The target is a bacterial MoaD/ThiS family protein, with the sequence: MATIRIPTPLRPYTNGRSDLTVSGGTIGQVLDNLVQQYPALRAHIFNENGELRPFVNLFIGEDNINDLQGTHTPVKEEDRILLIPSIAGG

The starting binder is a nanobody (VHH), with the sequence: EVQLVESGGGLVQTGDSLRLSCAASGSLSGLGFMAWFRQAPGKQRELVARVLSSGRTYYADFAKVRFTISRDTAKQTVYLQMSSLRPEDTAVYYCAVLPGYDLYWGQGTQVTVSS

In silico complex, binder last:
């Protein structure tokens, strides 16, 4: 189980929780399990085709998964994952 | 609590250079990366560059050649040196820092590049 930090703008969709423990061996599996548990998060993380939205950033520690193996990046139990959702302009 | 003070933005001409600064203060224990994001009107906020606590740097593709990020750990300040500026670089540039598990944002500094 990995710990994912939910940023303040998304906490209404996780019942106010800032830290969630979610199963998964890769980032992709963790995200799939996360949105199964909290379906309101789906639109903030994935597009209508089920692909990761291009301006969503996911970090393991200081490393962006785009500099690693993307959604195939392995996840360990001690890892801390930070989700930064898309922030649209006016 | 963390405070971020950005400066260095302004109106410049195509081809000019600018240096942005962001000084962080407050509860900075366990400070991870420091980063710059930017957001043009009507666009989504996008990562420009980040510098890790190790000093290692990462850049978005559009920034790799023209921009340099650096940090001064003694001052807890992150810089973005921008050169060969183009009108498409026009945006509000936001500093972001990661002390502990929360990302903190600055108020943004406007960069406007005229043709």
């Amino acid at each position: 189980m990995a710990t994912i930090r939910i940023p303040t703008p998304l906490r209404p969709y996780t019942n106010g929780r800032s830290d969630l423990t979610v199963s998964g061996g890769t980032i992709g599996q963790v995200l799939d399990n996360l949105v199964q548990q909290y379906p309101a998060l789906r639109a903030h993380i994935f597009n209508e085709n089920g692909e990761l939205r291009p301006f969503v950033n996911l970090f393991i520690g200081e490393d962006n998964i785009n500099d690693l193996q993307g959604t195939h990046t392995p996840v360990k139990e001690e890892d801390r994952i930070l989700l930064i959702p898309s922030i649209a302009g006016g | 609590e963390v405070q971020l003070v950005e400066s260095g933005g302004g109106l410049v001409q195509t081809g000019d250079s600018l240096r942005l600064s962001c000084a962080a203060s407050g509860s900075l224990s366990g400070l991870g990366f420091m980063a710059w994001f930017r957001q043009a009107p009507g666009k989504q906020r996008e990562l420009v560059a980040r510098v890790l606590s190790s000093g290692r740097t990462y850049y978005a593709d559009f920034a790799k050649v023209r921009f340099t990020i650096s940090r001064d750990t003694a001052k807890q300040t992150v810089y973005l040196q921008m050169s060969s500026l183009r009108p498409e670089d026009t945006a509000v540039y936001y500093c972001a820092v990661l002390p502990g598990y929360d990302l903190y944002w600055g108020q943004g500094t406007q960069v406007t590049v005229s043709s």

The site comprises the target's strand residues R5, F59, R80, L82 and I84, helical R11 and D67, the loop residues F55 and G61 to N64, and the tail from S86 to G90. At the outset, binder F33 in CDR1 and the CDR2 loop meet the acidic region around target E62 and D67. CDR3 faces the target's arginines, L82 and I84, while the nanobody framework hydrogen-bonds to the tail.

Both chains are numbered sequentially, without an antibody numbering scheme. Every structure and effect on binding described here is computed, and none is measured. Each round mutates the running best, which is replaced only when the variant is predicted to improve on it.

The first round changes F to R at position 33, R to Q at position 50 and D to Q at position 102. Predicted affinity decreases sharply. Binder F33 originally lies against target F59 and E62, binder R50 forms a salt bridge with target D67, and binder D102 pairs with target R5 and R11. The variant gives up an aromatic ring and both charged partners, and cannot be placed reliably on the target, so the cost of each is unknown.

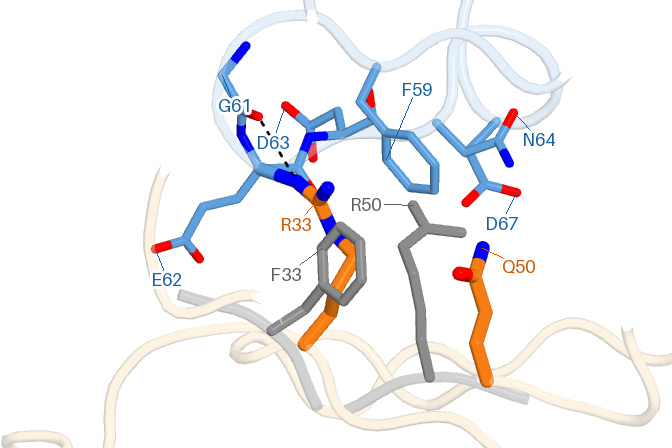
R50Q and F33R near target F59, E62, N64 and D67, with old side chains in gray, new ones in orange and target residues in blue. The close-ups each come from a single predicted structure, whose polar contacts are dashed; the text counts only contacts that most of the models share.

Round 2 changes Y to F at position 58, P to A at position 99 and G to E at position 100. The combination is predicted to be advantageous and becomes the running best. Binder F58 rests on target D67 as the tyrosine did, and positions 99 and 100 make no persistent contact before or after. Nearby, binder L98 gains contact with target E62. CDR3 may settle differently once its proline and glycine are replaced, but no mutation can be credited individually.

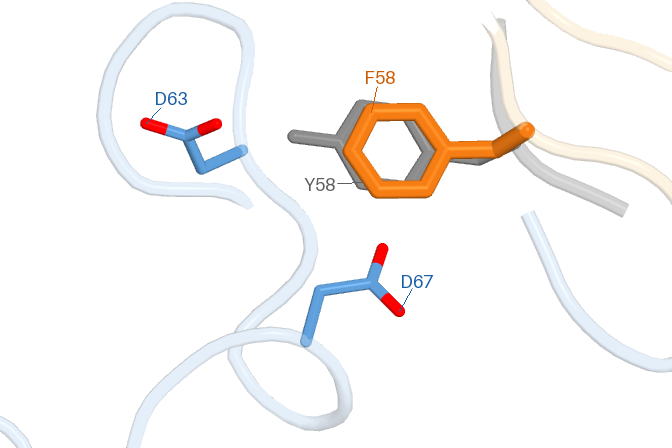
Y58F beside target D63 and D67.

In round 3, L to K at position 52 increases predicted affinity, and the lysine is carried forward. The leucine simply leaned on target E62. Lysine keeps that contact and adds a salt bridge to target D63. It probably suits this acidic loop because its long hydrocarbon stem can pack like leucine while its tip supplies a complementary charge.

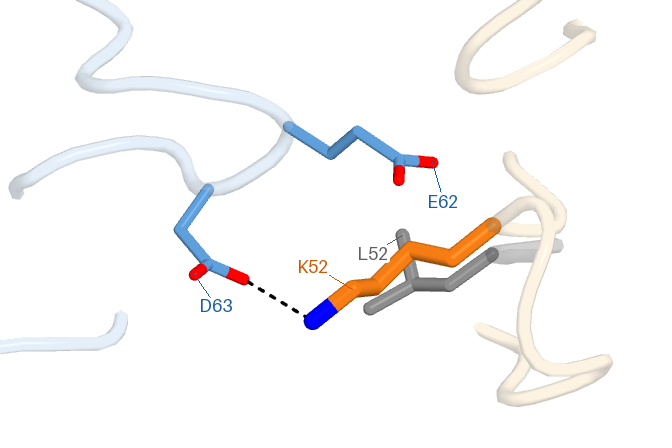
L52K beside target E62 and D63.

Round 4 combines F to R at position 33, S to V at position 53 and Y to R at position 101. The variant is expected to be a much weaker binder, and no dependable complex emerges. Besides removing the binder's F33 ring, it takes away the S53 hydroxyl that hydrogen-bonds to target E62. It also puts a positive charge where Y101 lay against target R5 and R80, which could cause repulsion.

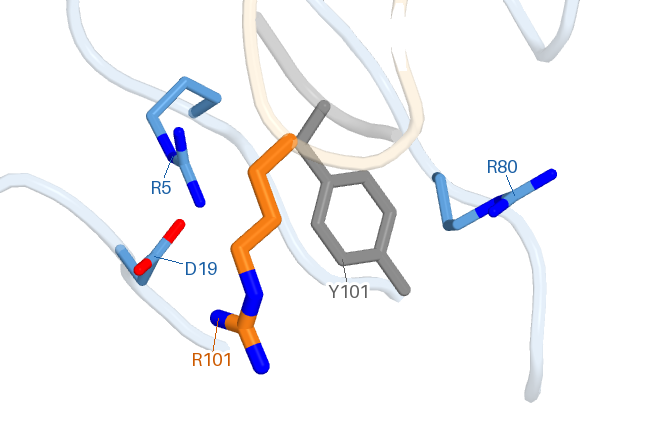
Y101R, overlaid on the earlier design's pose, with target R5, D19 and R80.

Round 5 introduces G to S at position 30, S to D at position 54 and E to N at position 100. Predicted affinity is higher, and all three enter the running best. Positions 30 and 54 have no lasting contact in either form, while binder N100 only grazes target R5. Packing against that arginine passes from binder Y101 to D102. These small changes do not clearly explain the gain.

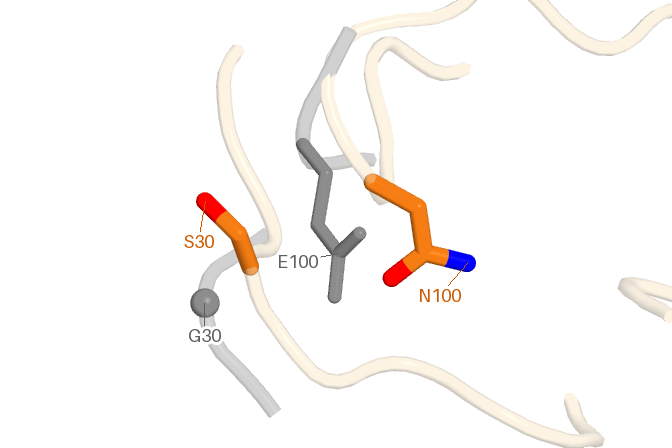
E100N and G30S, with no target residue near enough to be drawn.

With K to P at position 52 in round 6, predicted affinity decreases. Proline still touches target E62 but cannot form the salt bridge with D63, which supports the inference that the lysine's charge is useful. The nanobody also moves. Its F37 leaves target I87 and G90, its R45 loses a backbone hydrogen bond to target A88, and its Q39 engages the tail instead.

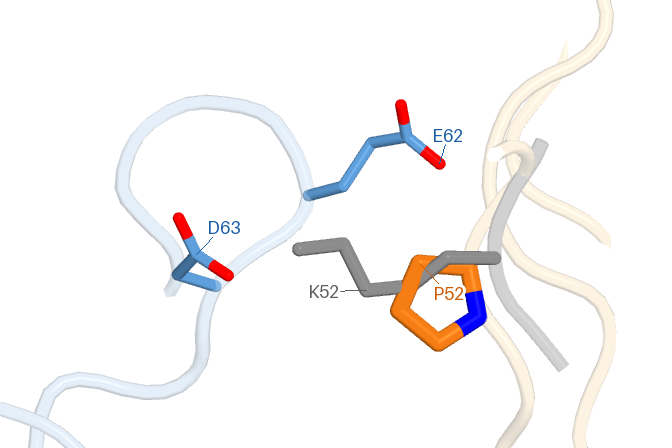
K52P beside target E62 and D63.

Round 7 changes G to S at position 32, which is predicted to be damaging. The glycine only brushes target E62, whereas serine packs against it, so the contacts do not account for the loss. One possibility is that CDR1 needs a backbone shape here that glycine adopts most easily.

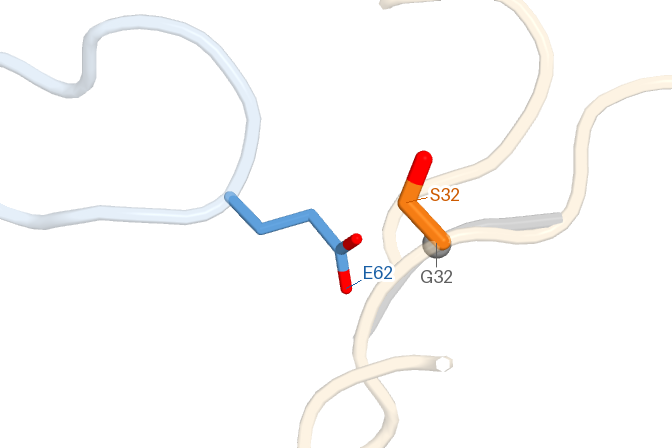
G32S beside target E62.

In round 8, the mutations are R to E at position 50, K to R at position 52 and D to N at position 102. Predicted affinity is far lower, and the binding arrangement becomes uncertain. In the running best, binder R50 lies on target F59, pairs with D67 and hydrogen-bonds to the G90 backbone. Glutamate would bring a like charge toward D67, while asparagine at 102 cannot keep the salt bridge with target R5. Arginine at 52 preserves the charge, but its own effect is hidden among these changes.

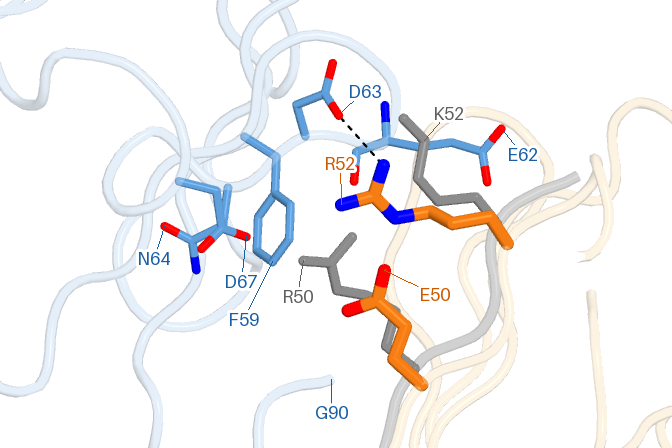
R50E and K52R near target F59, E62, D63, D67 and G90.

Round 9 changes F to Y at position 33, Y to H at position 101 and L to M at position 103. Together they are predicted to be severely damaging. Locally, little is lost: binder Y33 keeps the phenylalanine's contacts, H101 adds a hydrogen bond to target R80, and M103 reaches target F59 as well as I84. However, binder R50, F58 and D102 lose their packing on target F59, D67 and R5, respectively. Even conservative replacements may therefore disturb the fit of other residues.

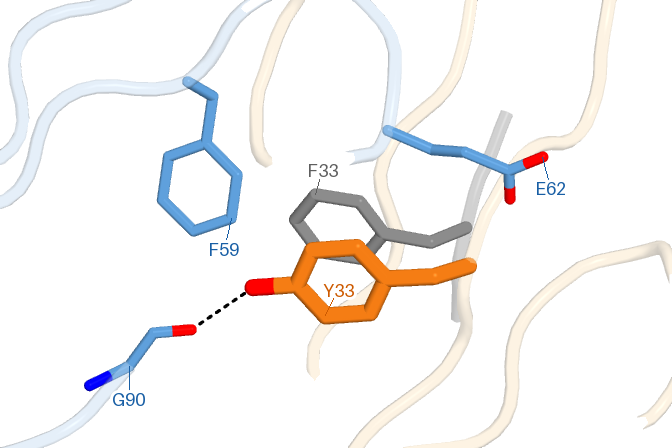
F33Y near target F59, E62 and G90.

Round 10 makes S to V at position 53, L to G at position 98 and Y to G at position 101, giving what is expected to be a far weaker binder. Valine retains the backbone hydrogen bond to target E62 but loses the side-chain one. The glycines remove the packing of binder L98 on target E62 and most of that of Y101 on target R80, and probably loosen CDR3. The framework also shifts along the tail, as in round 6.

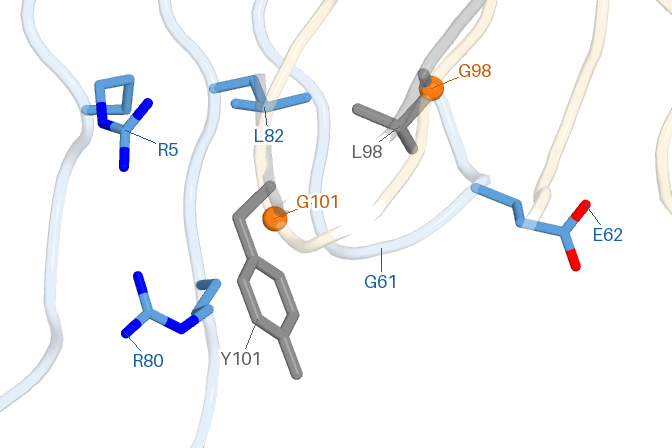
Y101G and L98G near target R5, E62, R80 and L82.

For round 11, S to K at position 53, F to K at position 58 and Y to E at position 101 cause a large decrease in predicted affinity. Binder K58 forms a salt bridge with target D67 and binder E101 with target R80, but E101 also approaches the like charge of target D19. Lysine at 53 loses the serine's side-chain hydrogen bond to target E62, and binder R45 and L47 lose their backbone bonds to target A88. The new ion pairs apparently cannot offset these costs.

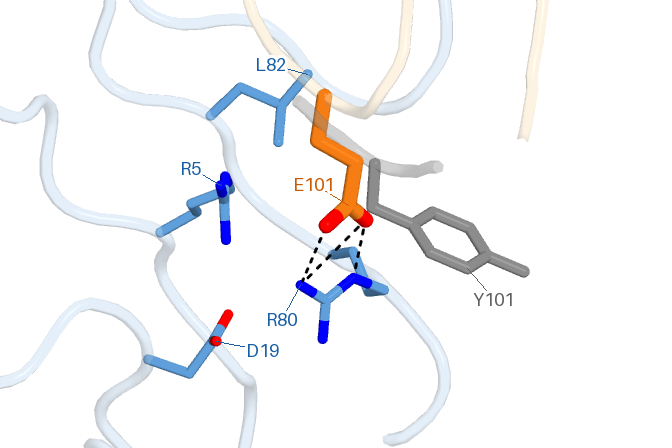
Y101E among target R5, D19, R80 and L82.

Round 12 joins K to P at position 52 with T to A at position 57 and F to Y at position 58. Predicted affinity is lower. Position 57 has no regular target contact in either form, and either ring at 58 sits on target D67. The salt bridge to target D63 disappears, and the backbone bond from binder R45 moves from target A88 to I87. Given round 6, the proline could be enough to explain the decline.

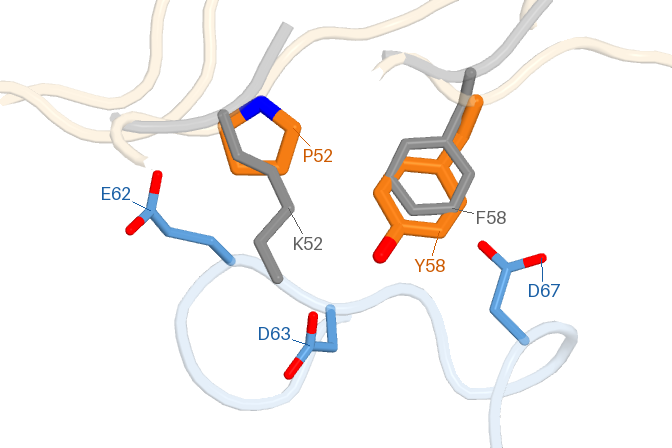
K52P and F58Y near target E62, D63 and D67.

In round 13, R to N at position 50, L to K at position 98 and L to V at position 103 are predicted to be highly damaging. Binder N50 stays on target F59 and hydrogen-bonds to N64, but loses the arginine's links to D67 and G90. Binder K98 and V103 both touch target L82, leaving E62 and I84, respectively, as the nanobody repositions. The shorter, neutral residue at 50 may be unable to tie the helix and tail together.

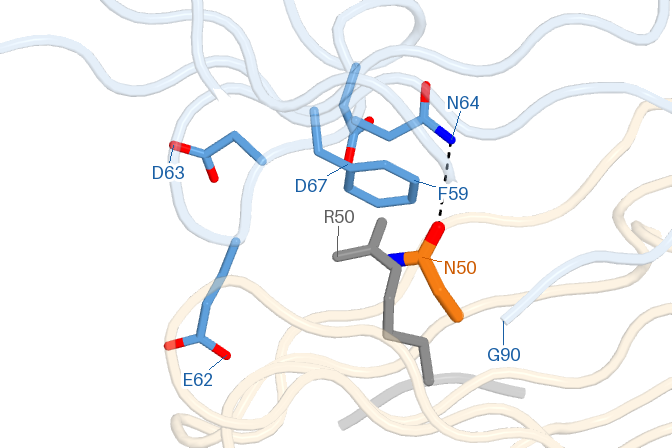
R50N near target F59, N64, D67 and G90.

Round 14 changes only F to N at position 33, and predicted affinity decreases greatly. Asparagine still touches target E62 and hydrogen-bonds to its backbone, but the packing on target F59 is gone. Binder L98 also loses contact with E62. This isolated mutation suggests that a small polar group cannot substitute for the ring against the target's phenylalanine.

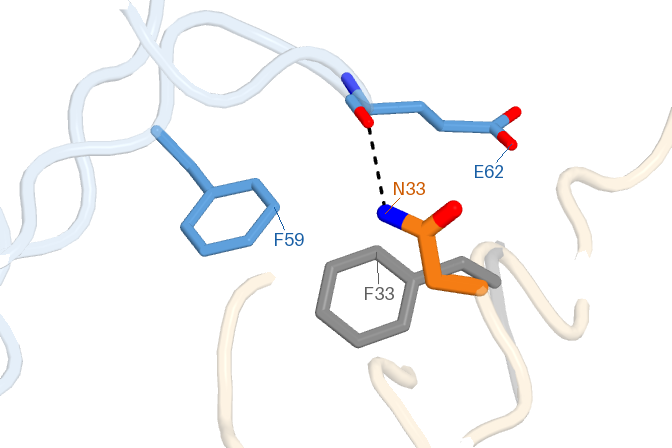
F33N beside target F59 and E62.

F to K at position 58, alone in round 15, is predicted to be tolerated, with essentially no change, so the running best keeps F58. Lysine maintains packing on target D67 and adds a salt bridge, whose benefit may be offset by the cost of desolvating and ordering the side chain. This makes K58 an unlikely sole cause of the loss in round 11.

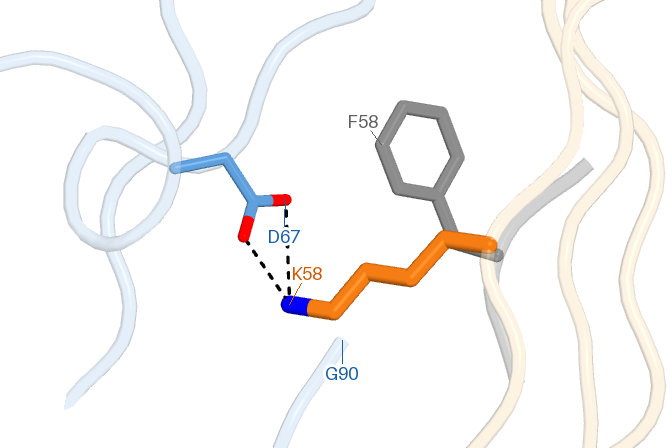
F58K near target D67 and G90.

Round 16 brings together G to S at position 32, D to R at position 102 and L to I at position 103. The variant is expected to be a much weaker binder. Binder I103 keeps the contact with target I84, and S32 again packs on target E62. At 102, a salt bridge with target R5 gives way to two positive charges close together. That repulsion plausibly adds to the penalty seen for S32 alone.

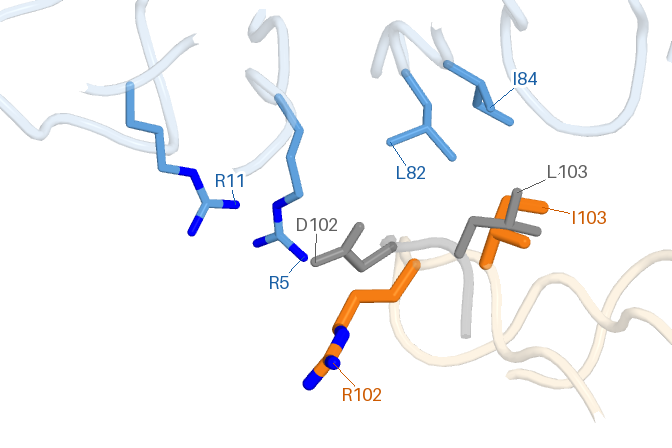
D102R and L103I near target R5, R11, L82 and I84.

Round 17 changes F to I at position 33, R to T at position 50 and F to L at position 58. Predicted affinity is much lower. Binder I33 still contacts target F59 and E62 but loses the backbone hydrogen bond, while binder L58 touches target N64 and D67. Threonine at 50 keeps only the F59 contact, and the framework slips along the tail. Retaining nonpolar contact seems insufficient when the polar links are lost.

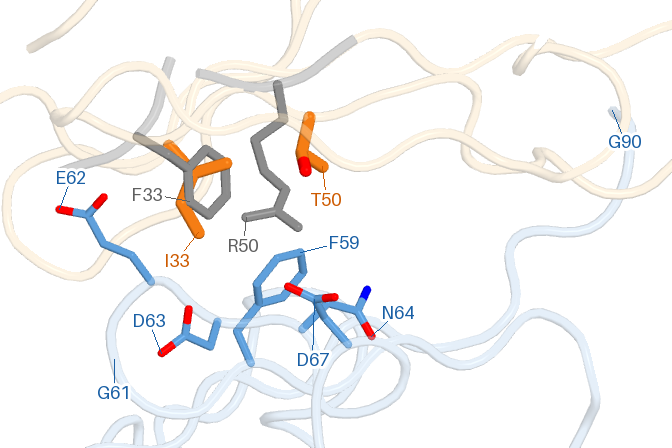
R50T and F33I near target F59, E62, D67 and G90.

In round 18, G to P at position 32 is predicted to be severely damaging. The glycine's faint contact with target E62 vanishes. So do the backbone hydrogen bond from binder F33 to E62, the packing of binder K52 on E62 and that of binder R50 on target F59. As with serine, the likely reason is a constraint on the CDR1 backbone, which proline would impose more strongly.

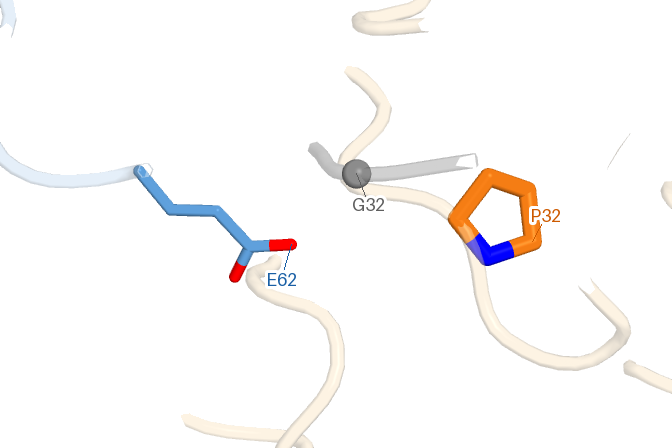
G32P beside target E62.

The best design overall is that of round 5, with a confidently modelled interface and far higher predicted affinity than the start. It carries S30, K52, D54, F58, A99 and N100, and its sequence is: EVQLVESGGGLVQTGDSLRLSCAASGSLSSLGFMAWFRQAPGKQRELVARVKSDGRTFYADFAKVRFTISRDTAKQTVYLQMSSLRPEDTAVYYCAVLANYDLYWGQGTQVTVSS

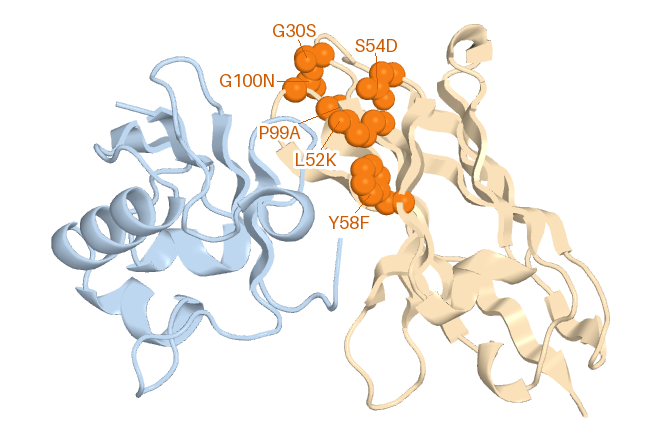
The final complex, with the target in pale blue, the binder in pale orange and side chains that differ from the start as orange spheres.

For this target, the predictions favor a binder that covers F59 and complements the acidic residues around it. The clearest evidence, from single mutations, supports phenylalanine at binder position 33, lysine at 52 to pair with target D63, and glycine at 32. Position 58 accepts either phenylalanine or lysine against target D67.

Combined mutations give less direct support for keeping binder R50 against target D67 and G90, the S53 hydroxyl against target E62, and the negative charge of D102 against target R5. The same holds for the packing of binder L98, Y101 and L103 on target E62, R80 and I84. The favored arrangement also holds the target's tail, with binder R45 and L47 bonded to the A88 backbone and binder F37 and W105 against I87.

The predictions disfavor serine or proline at binder position 32, asparagine at 33, proline at 52 and, more tentatively, like charges facing target R5, D19 or D67. An added contact or salt bridge does not by itself raise predicted affinity, particularly when existing contacts are lost along with it.